A tyrosine on a β-strand is the landmark of this site on Endonuclease ALBA3 from Plasmodium falciparum. The strand offers backbone hydrogen bonds, and beside it lie hydrophobic side chains and a helix bearing charged residues.

The target sequence is: MASTEEVSQERSENSIQVSMTKKPTFYARIGKRMFTGNEEKNPFDEVIITGLGNATKIAIGAASIMEKEDIGQIVKVQTAYFSSDRINRRIPKITIVLKKHPDFVAN

The starting design, a 74-residue minibinder, is: GPPPESDAELKKQIKKLKKNDAAASIALFRKALGLPDAPVVELTKKQFKLLVKFLDAIDDGDEKAAFRIAKKAR

In silico complex, binder last:
Amino acid sequence: MASTEEVSQERSENSIQVSMTKKPTFYARIGKRMFTGNEEKNPFDEVIITGLGNATKIAIGAASIMEKEDIGQIVKVQTAYFSSDRINRRIPKITIVLKKHPDFVAN
Amino acid sequence: GPPPESDAELKKQIKKLKKNDAAASIALFRKALGLPDAPVVELTKKQFKLLVKFLDAIDDGDEKAAFRIAKKAR
């Protein structure tokens, strides 16, 4: 269980793939918890927010909230396309990298 | 990469955008940057903030604001 999830999730342990079913504030709170850590997990230094298709707007909103509230600083924004050999379509994707804000205060 | 959209063509394409279609709006915004077919486009922080305003303008139906924002992003 843990090794399989870590291989598949390792590049994504500090990443949040958003969907259209939750509001940006929901994902901003997850990002804040990733920067905070807890007794079981050390805090991450970076958080990655990714959105595909129309969820790109949710990702943008979540990152904007985190920056507006001094939780994180956006350090990289990339737009790209997700595609595969089996799907002859290009789906827009946004990837936003945030580092912990210098003034971030846990809790 | 390819040249940016002309002002007239950009205005026409903005009129065709629908709210709730963030994918189409981002694709047009990339065209305004002059890199419409690039596989990966990295945005500066200024460009990202303009993208946020662009998406809000499209959702509000404010085509004139969307056009001004897209021109500013170039």

The binder meets the site with its second and third helices and the loop between them. All complexes here are modeled, and all outcomes are predicted from them rather than measured.

What does E42P do in the binder's connecting loop? It ranks about the same as the start and is not kept. Glu42 rests against target Lys76 and Gln78, whereas proline only grazes Val77 and Gln78, so that packing seems dispensable.

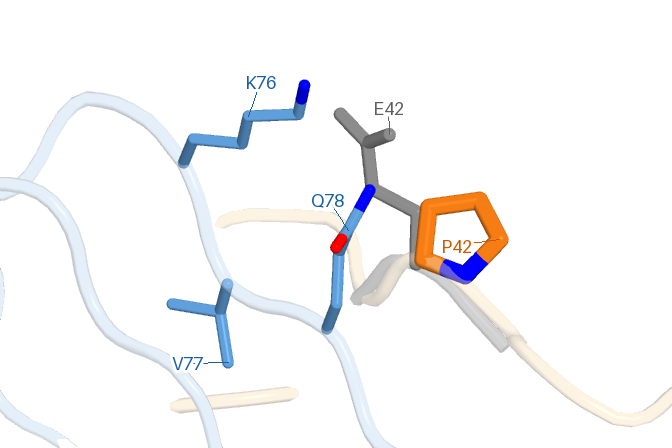
E42P is shown with the old side chain in gray, the new in orange, and target Lys76, Val77 and Gln78 in blue. Here and below, any dashes link polar atoms that lie close in one sampled model; the description keeps to bonds found in a majority of the models.

How do the loop substitutions N20T and L43I fare together? They are predicted to be tolerated, without gain, and are left behind. Thr20 keeps a backbone hydrogen bond to target Asn54. Ile43, as hydrophobic as leucine, preserves the backbone pairing with target Val77 and the packing against Val77 and Thr79.

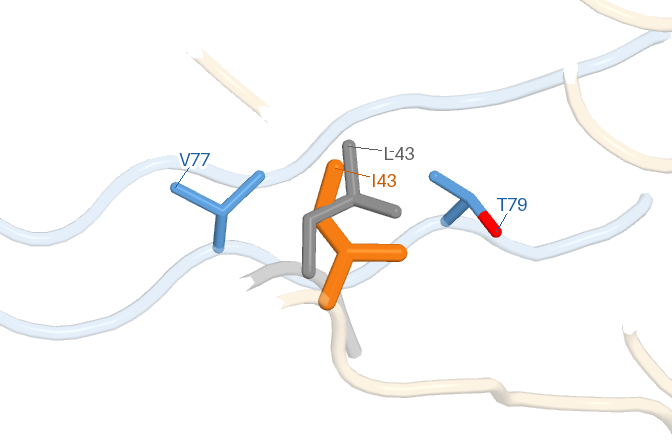
L43I appears beside target Val77 and Thr79, with the old binder laid onto the new pose.

What follows from R30Y in the second helix? The ranking hardly moves, so arginine stays. Tyrosine trades a hydrogen bond to target Thr79 for packing and still meets Tyr81, while binder Asp37 loses its salt bridge to target Arg90. Gains and losses may cancel.

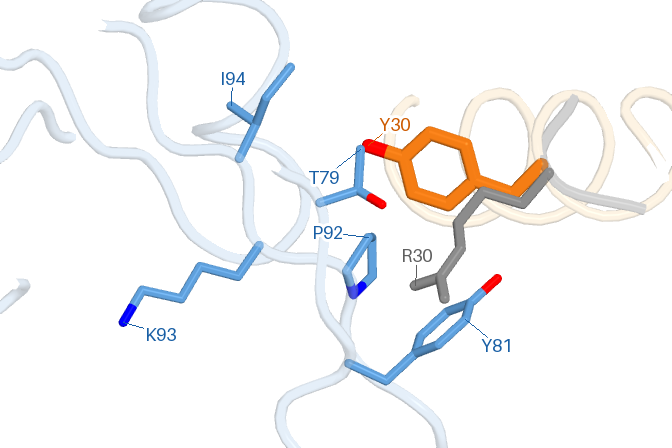
R30Y is shown near target Thr79, Tyr81 and Pro92, with the old binder overlaid on the new pose.

What about V41P in the connecting loop? It ranks far higher and becomes the best design so far. Proline retains the backbone hydrogen bond with target Thr79 and adds packing against it, and binder Arg30 gains a bond to that threonine's backbone. A closer fit to the strand may contribute.

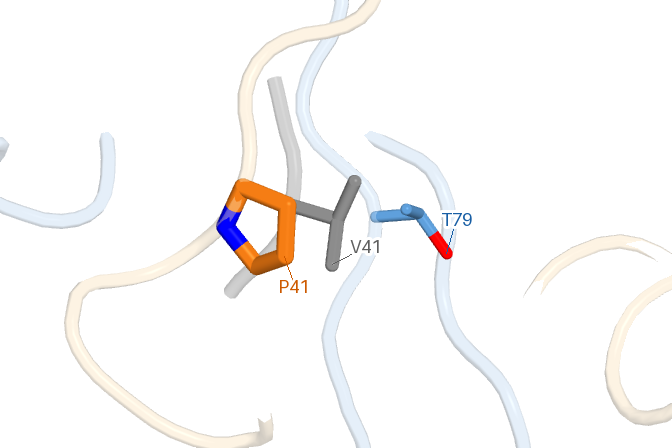
V41P is drawn with target Thr79, the old binder superimposed on the new pose.

Does A38E, in the same loop, make a difference? The score is essentially unchanged, and Ala38 remains. Neither side chain makes lasting contact with the target, which probably explains the indifference.

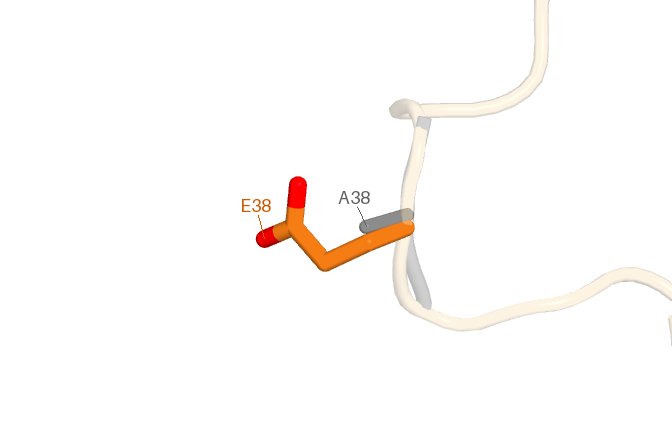
A38E is shown with no target residue close enough to draw.

What happens when A27I in the second helix accompanies P41A? The pair is predicted to impair binding and is dropped. Ile27 settles against target Tyr81 and Pro92, which alanine only brushes. Ala41 keeps the backbone pairing, but neither it nor binder Arg30 now packs against target Thr79. This round cannot separate the two substitutions.

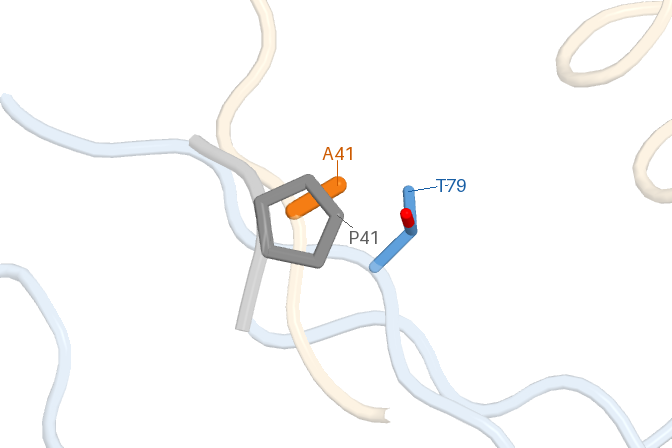
P41A is shown beside target Thr79.

How does P41S do alone? It ranks about level with the best design so far, which keeps proline. Serine holds the backbone bond to target Thr79 but gives up the packing. The ring's contact therefore appears inessential, and the contacts do not explain why valine fares so much worse.

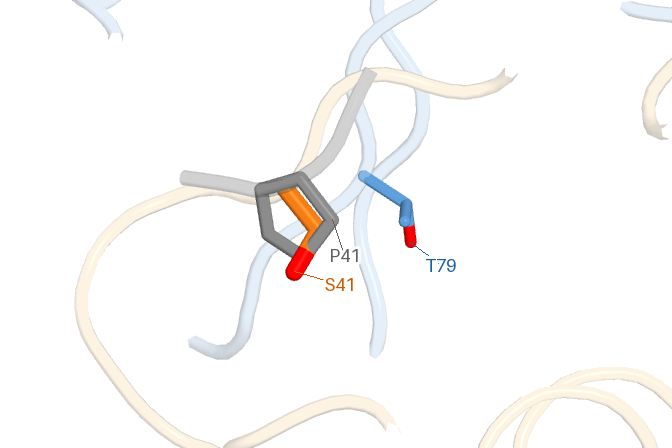
P41S is drawn next to target Thr79.

What comes of enlarging a residue in each contacting helix, with A23L and F48Y? The variant ranks far lower and is discarded. Ala23 sits against target Gly53 and Pro92, and Phe48 among target Ile60, Ile74, Val77 and Ile96. The new binder cannot be placed reliably, so crowding by leucine and burial of tyrosine's hydroxyl are only possible causes.

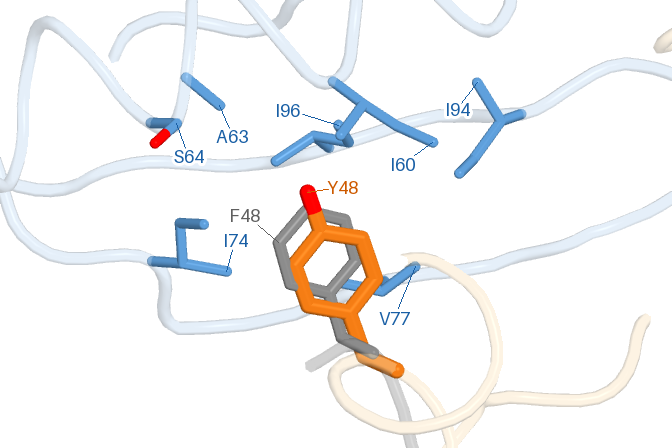
F48Y is shown with target residues including Ile60, Ile74, Val77 and Ile96.

Where do the loop substitutions V40E and P41Y leave the design? It is inferior by the score, and neither is retained. Glu40 adds a hydrogen bond to target Gln78, but Tyr41 lacks proline's packing on Thr79. The binder's third helix also loses contacts with target Ile60, Glu67 and Ile96, suggesting a shift that either substitution could cause.

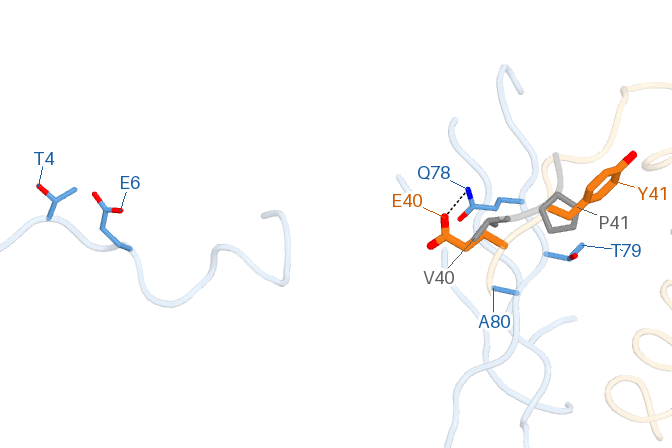
V40E and P41Y appear near target Glu6, Gln78, Thr79 and Ala80.

Does removing a charge from the third helix with K45Q matter? The change is predicted to be tolerated but is not adopted. The salt bridge from Lys45 to target Glu67 gives way to a hydrogen bond with the backbone of target Ile74. Binder Lys49 takes up Glu67, perhaps compensating.

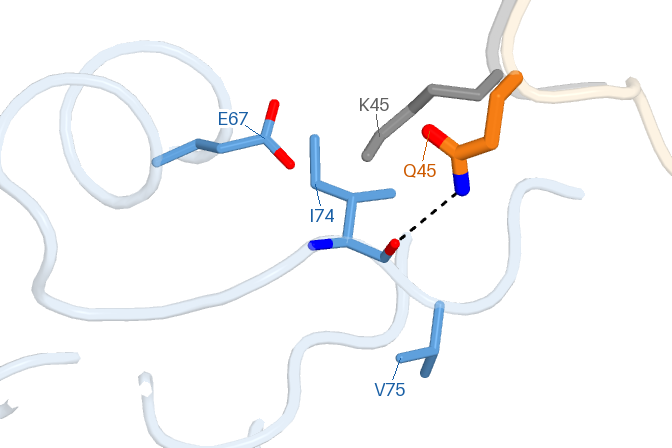
K45Q is shown with target Glu67, Ile74 and Val75.

What is the effect of N20S, just before the second helix? The ranking holds steady, and Asn20 stays. Serine makes a backbone hydrogen bond to target Asn54, which asparagine only skims in the best design so far, but the bond brings no evident benefit.

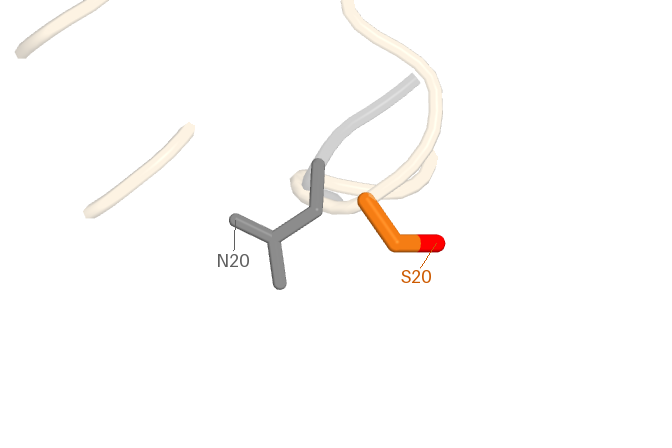
N20S is shown without target residues, as none lies near enough.

How does the connecting loop take L43T? This substitution is predicted to be severely damaging and is rejected. Threonine keeps the backbone bond and packing with target Val77 but no longer packs against Thr79. Since isoleucine is tolerated and reaches both, the position seems to need a sizeable hydrophobic side chain.

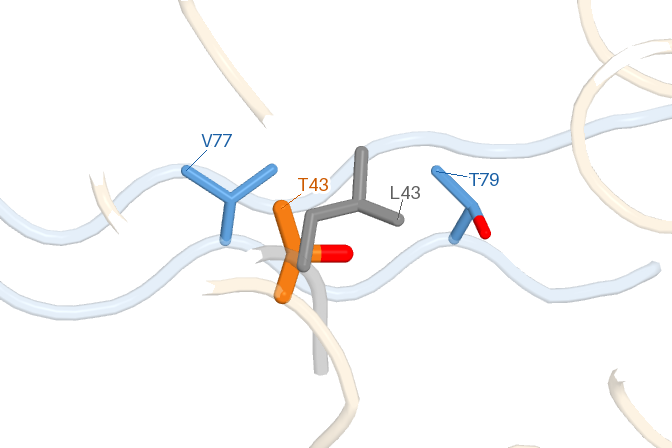
L43T is drawn beside target Val77 and Thr79.

What if D37N neutralizes a charge in that loop? It ranks lower, so this round leaves Asp37 in place. The salt bridge with target Arg90 becomes a hydrogen bond, and new packing against target Tyr81 apparently fails to repay the lost charge attraction.

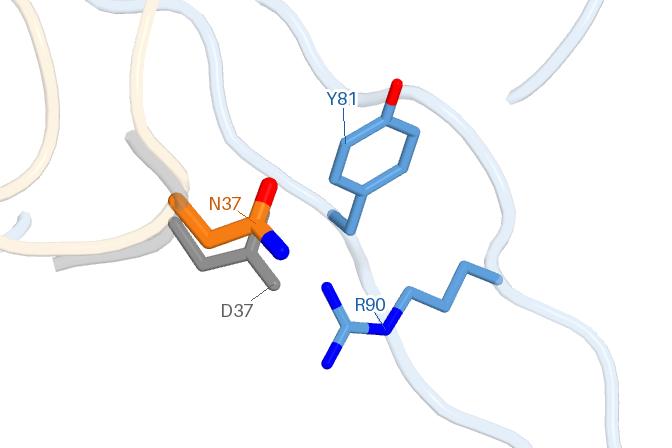
D37N is shown with target Tyr81 and Arg90.

What does I26H bring to the second helix? It is predicted to improve binding slightly and is carried forward. Isoleucine leans on target Thr56, whereas histidine hydrogen-bonds to Thr79 and lies against Pro92 and Ile94. A ring with polar nitrogens plausibly suits a spot where a hydroxyl adjoins hydrophobic surface.

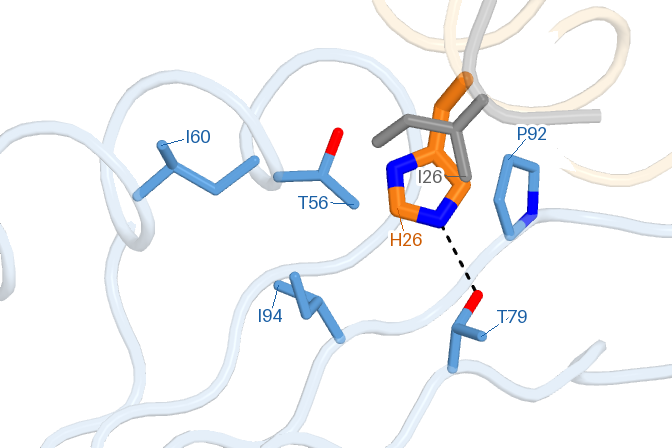
I26H appears among target Thr56, Ile60, Thr79, Pro92 and Ile94.

With His26 present, how do A27I and D37N fare together? They rank slightly higher, and both join the best design so far. Ile27 extends alanine's contact with target Tyr81 to Arg90 and Pro92. Asn37 gives up the salt bridge but packs against target Tyr81 and bonds to its backbone. Added packing may outweigh the lost charge, though neither substitution is tested alone in this setting.

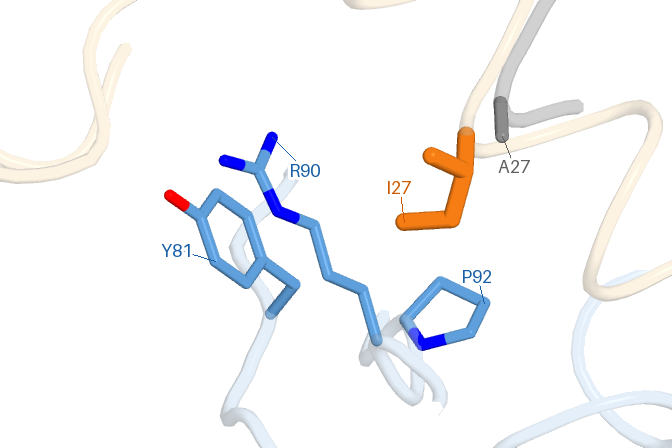
A27I is shown beside target Tyr81, Arg90 and Pro92.

What results from A23Y, early in the second helix? It is predicted to impair binding and is set aside. Tyrosine keeps alanine's contacts and adds others, including hydrogen bonds to target Arg89 and the Arg90 backbone. However, binder His26 loses its packing on target Thr56, and binder Ile27 on Tyr81 and Arg90, so the bulky ring may unseat its own helix.

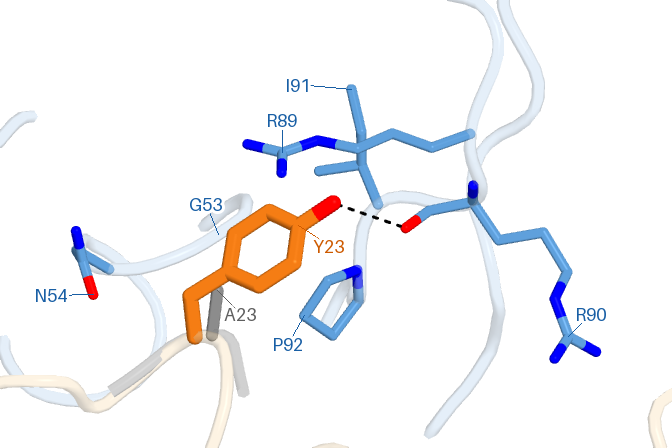
A23Y is drawn with target Gly53, Asn54 and Arg89 through Pro92.

How does H26V combined with P41A compare? It is far inferior by the score and is not kept. Valine loses histidine's hydrogen bond to target Thr79 and scarcely reaches Thr56, Ile60 and Pro92. Ala41 keeps its backbone bond with target Thr79 but loses the packing. Either change may contribute, and their shares are unknown.

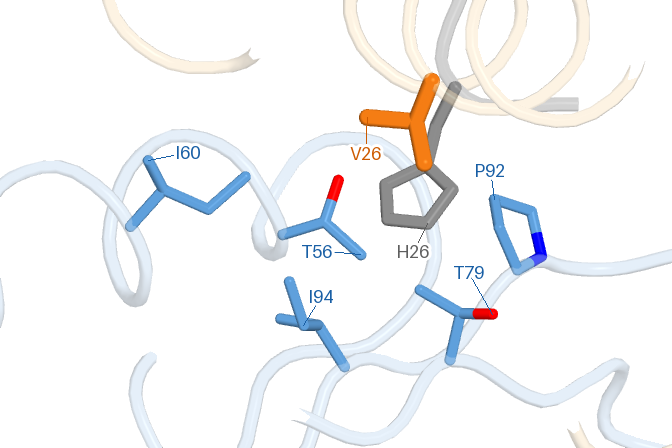
H26V is shown among target Thr56, Ile60, Thr79, Pro92 and Ile94.

The best design overall carries I26H, A27I, D37N and V41P, and ranks far higher than the start.

Its sequence is: GPPPESDAELKKQIKKLKKNDAAASHILFRKALGLPNAPVPELTKKQFKLLVKFLDAIDDGDEKAAFRIAKKAR

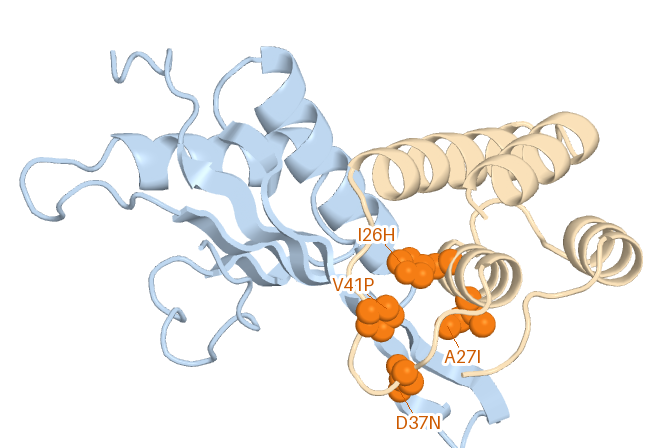
The final complex is shown with the target in pale blue, the binder in pale orange, and side chains that differ from the start as orange spheres.

The predictions favor a binder whose loop pairs with the target strand, backbone to backbone, from positions 41 and 43 to Thr79 and Val77. Position 41 does well with proline, and about as well with serine, while 43 suits leucine or isoleucine. On the second helix, they favor a small residue at 23 and, modestly, histidine at 26 reaching target Thr79. Ile27 with the loop's Asn37 adds a slight advantage around target Tyr81. The favored third helix keeps Phe48 in the hydrophobic patch, with lysines facing target Glu67 and aspartates facing target Lys57, although these rounds do not establish what each is worth.

The predictions argue against valine at 41, threonine at 43, tyrosine at 23, and neutralizing Asp37 on its own. They also disfavor Leu23 with Tyr48, Glu40 with Tyr41, and Ala41 with either Ile27 or Val26.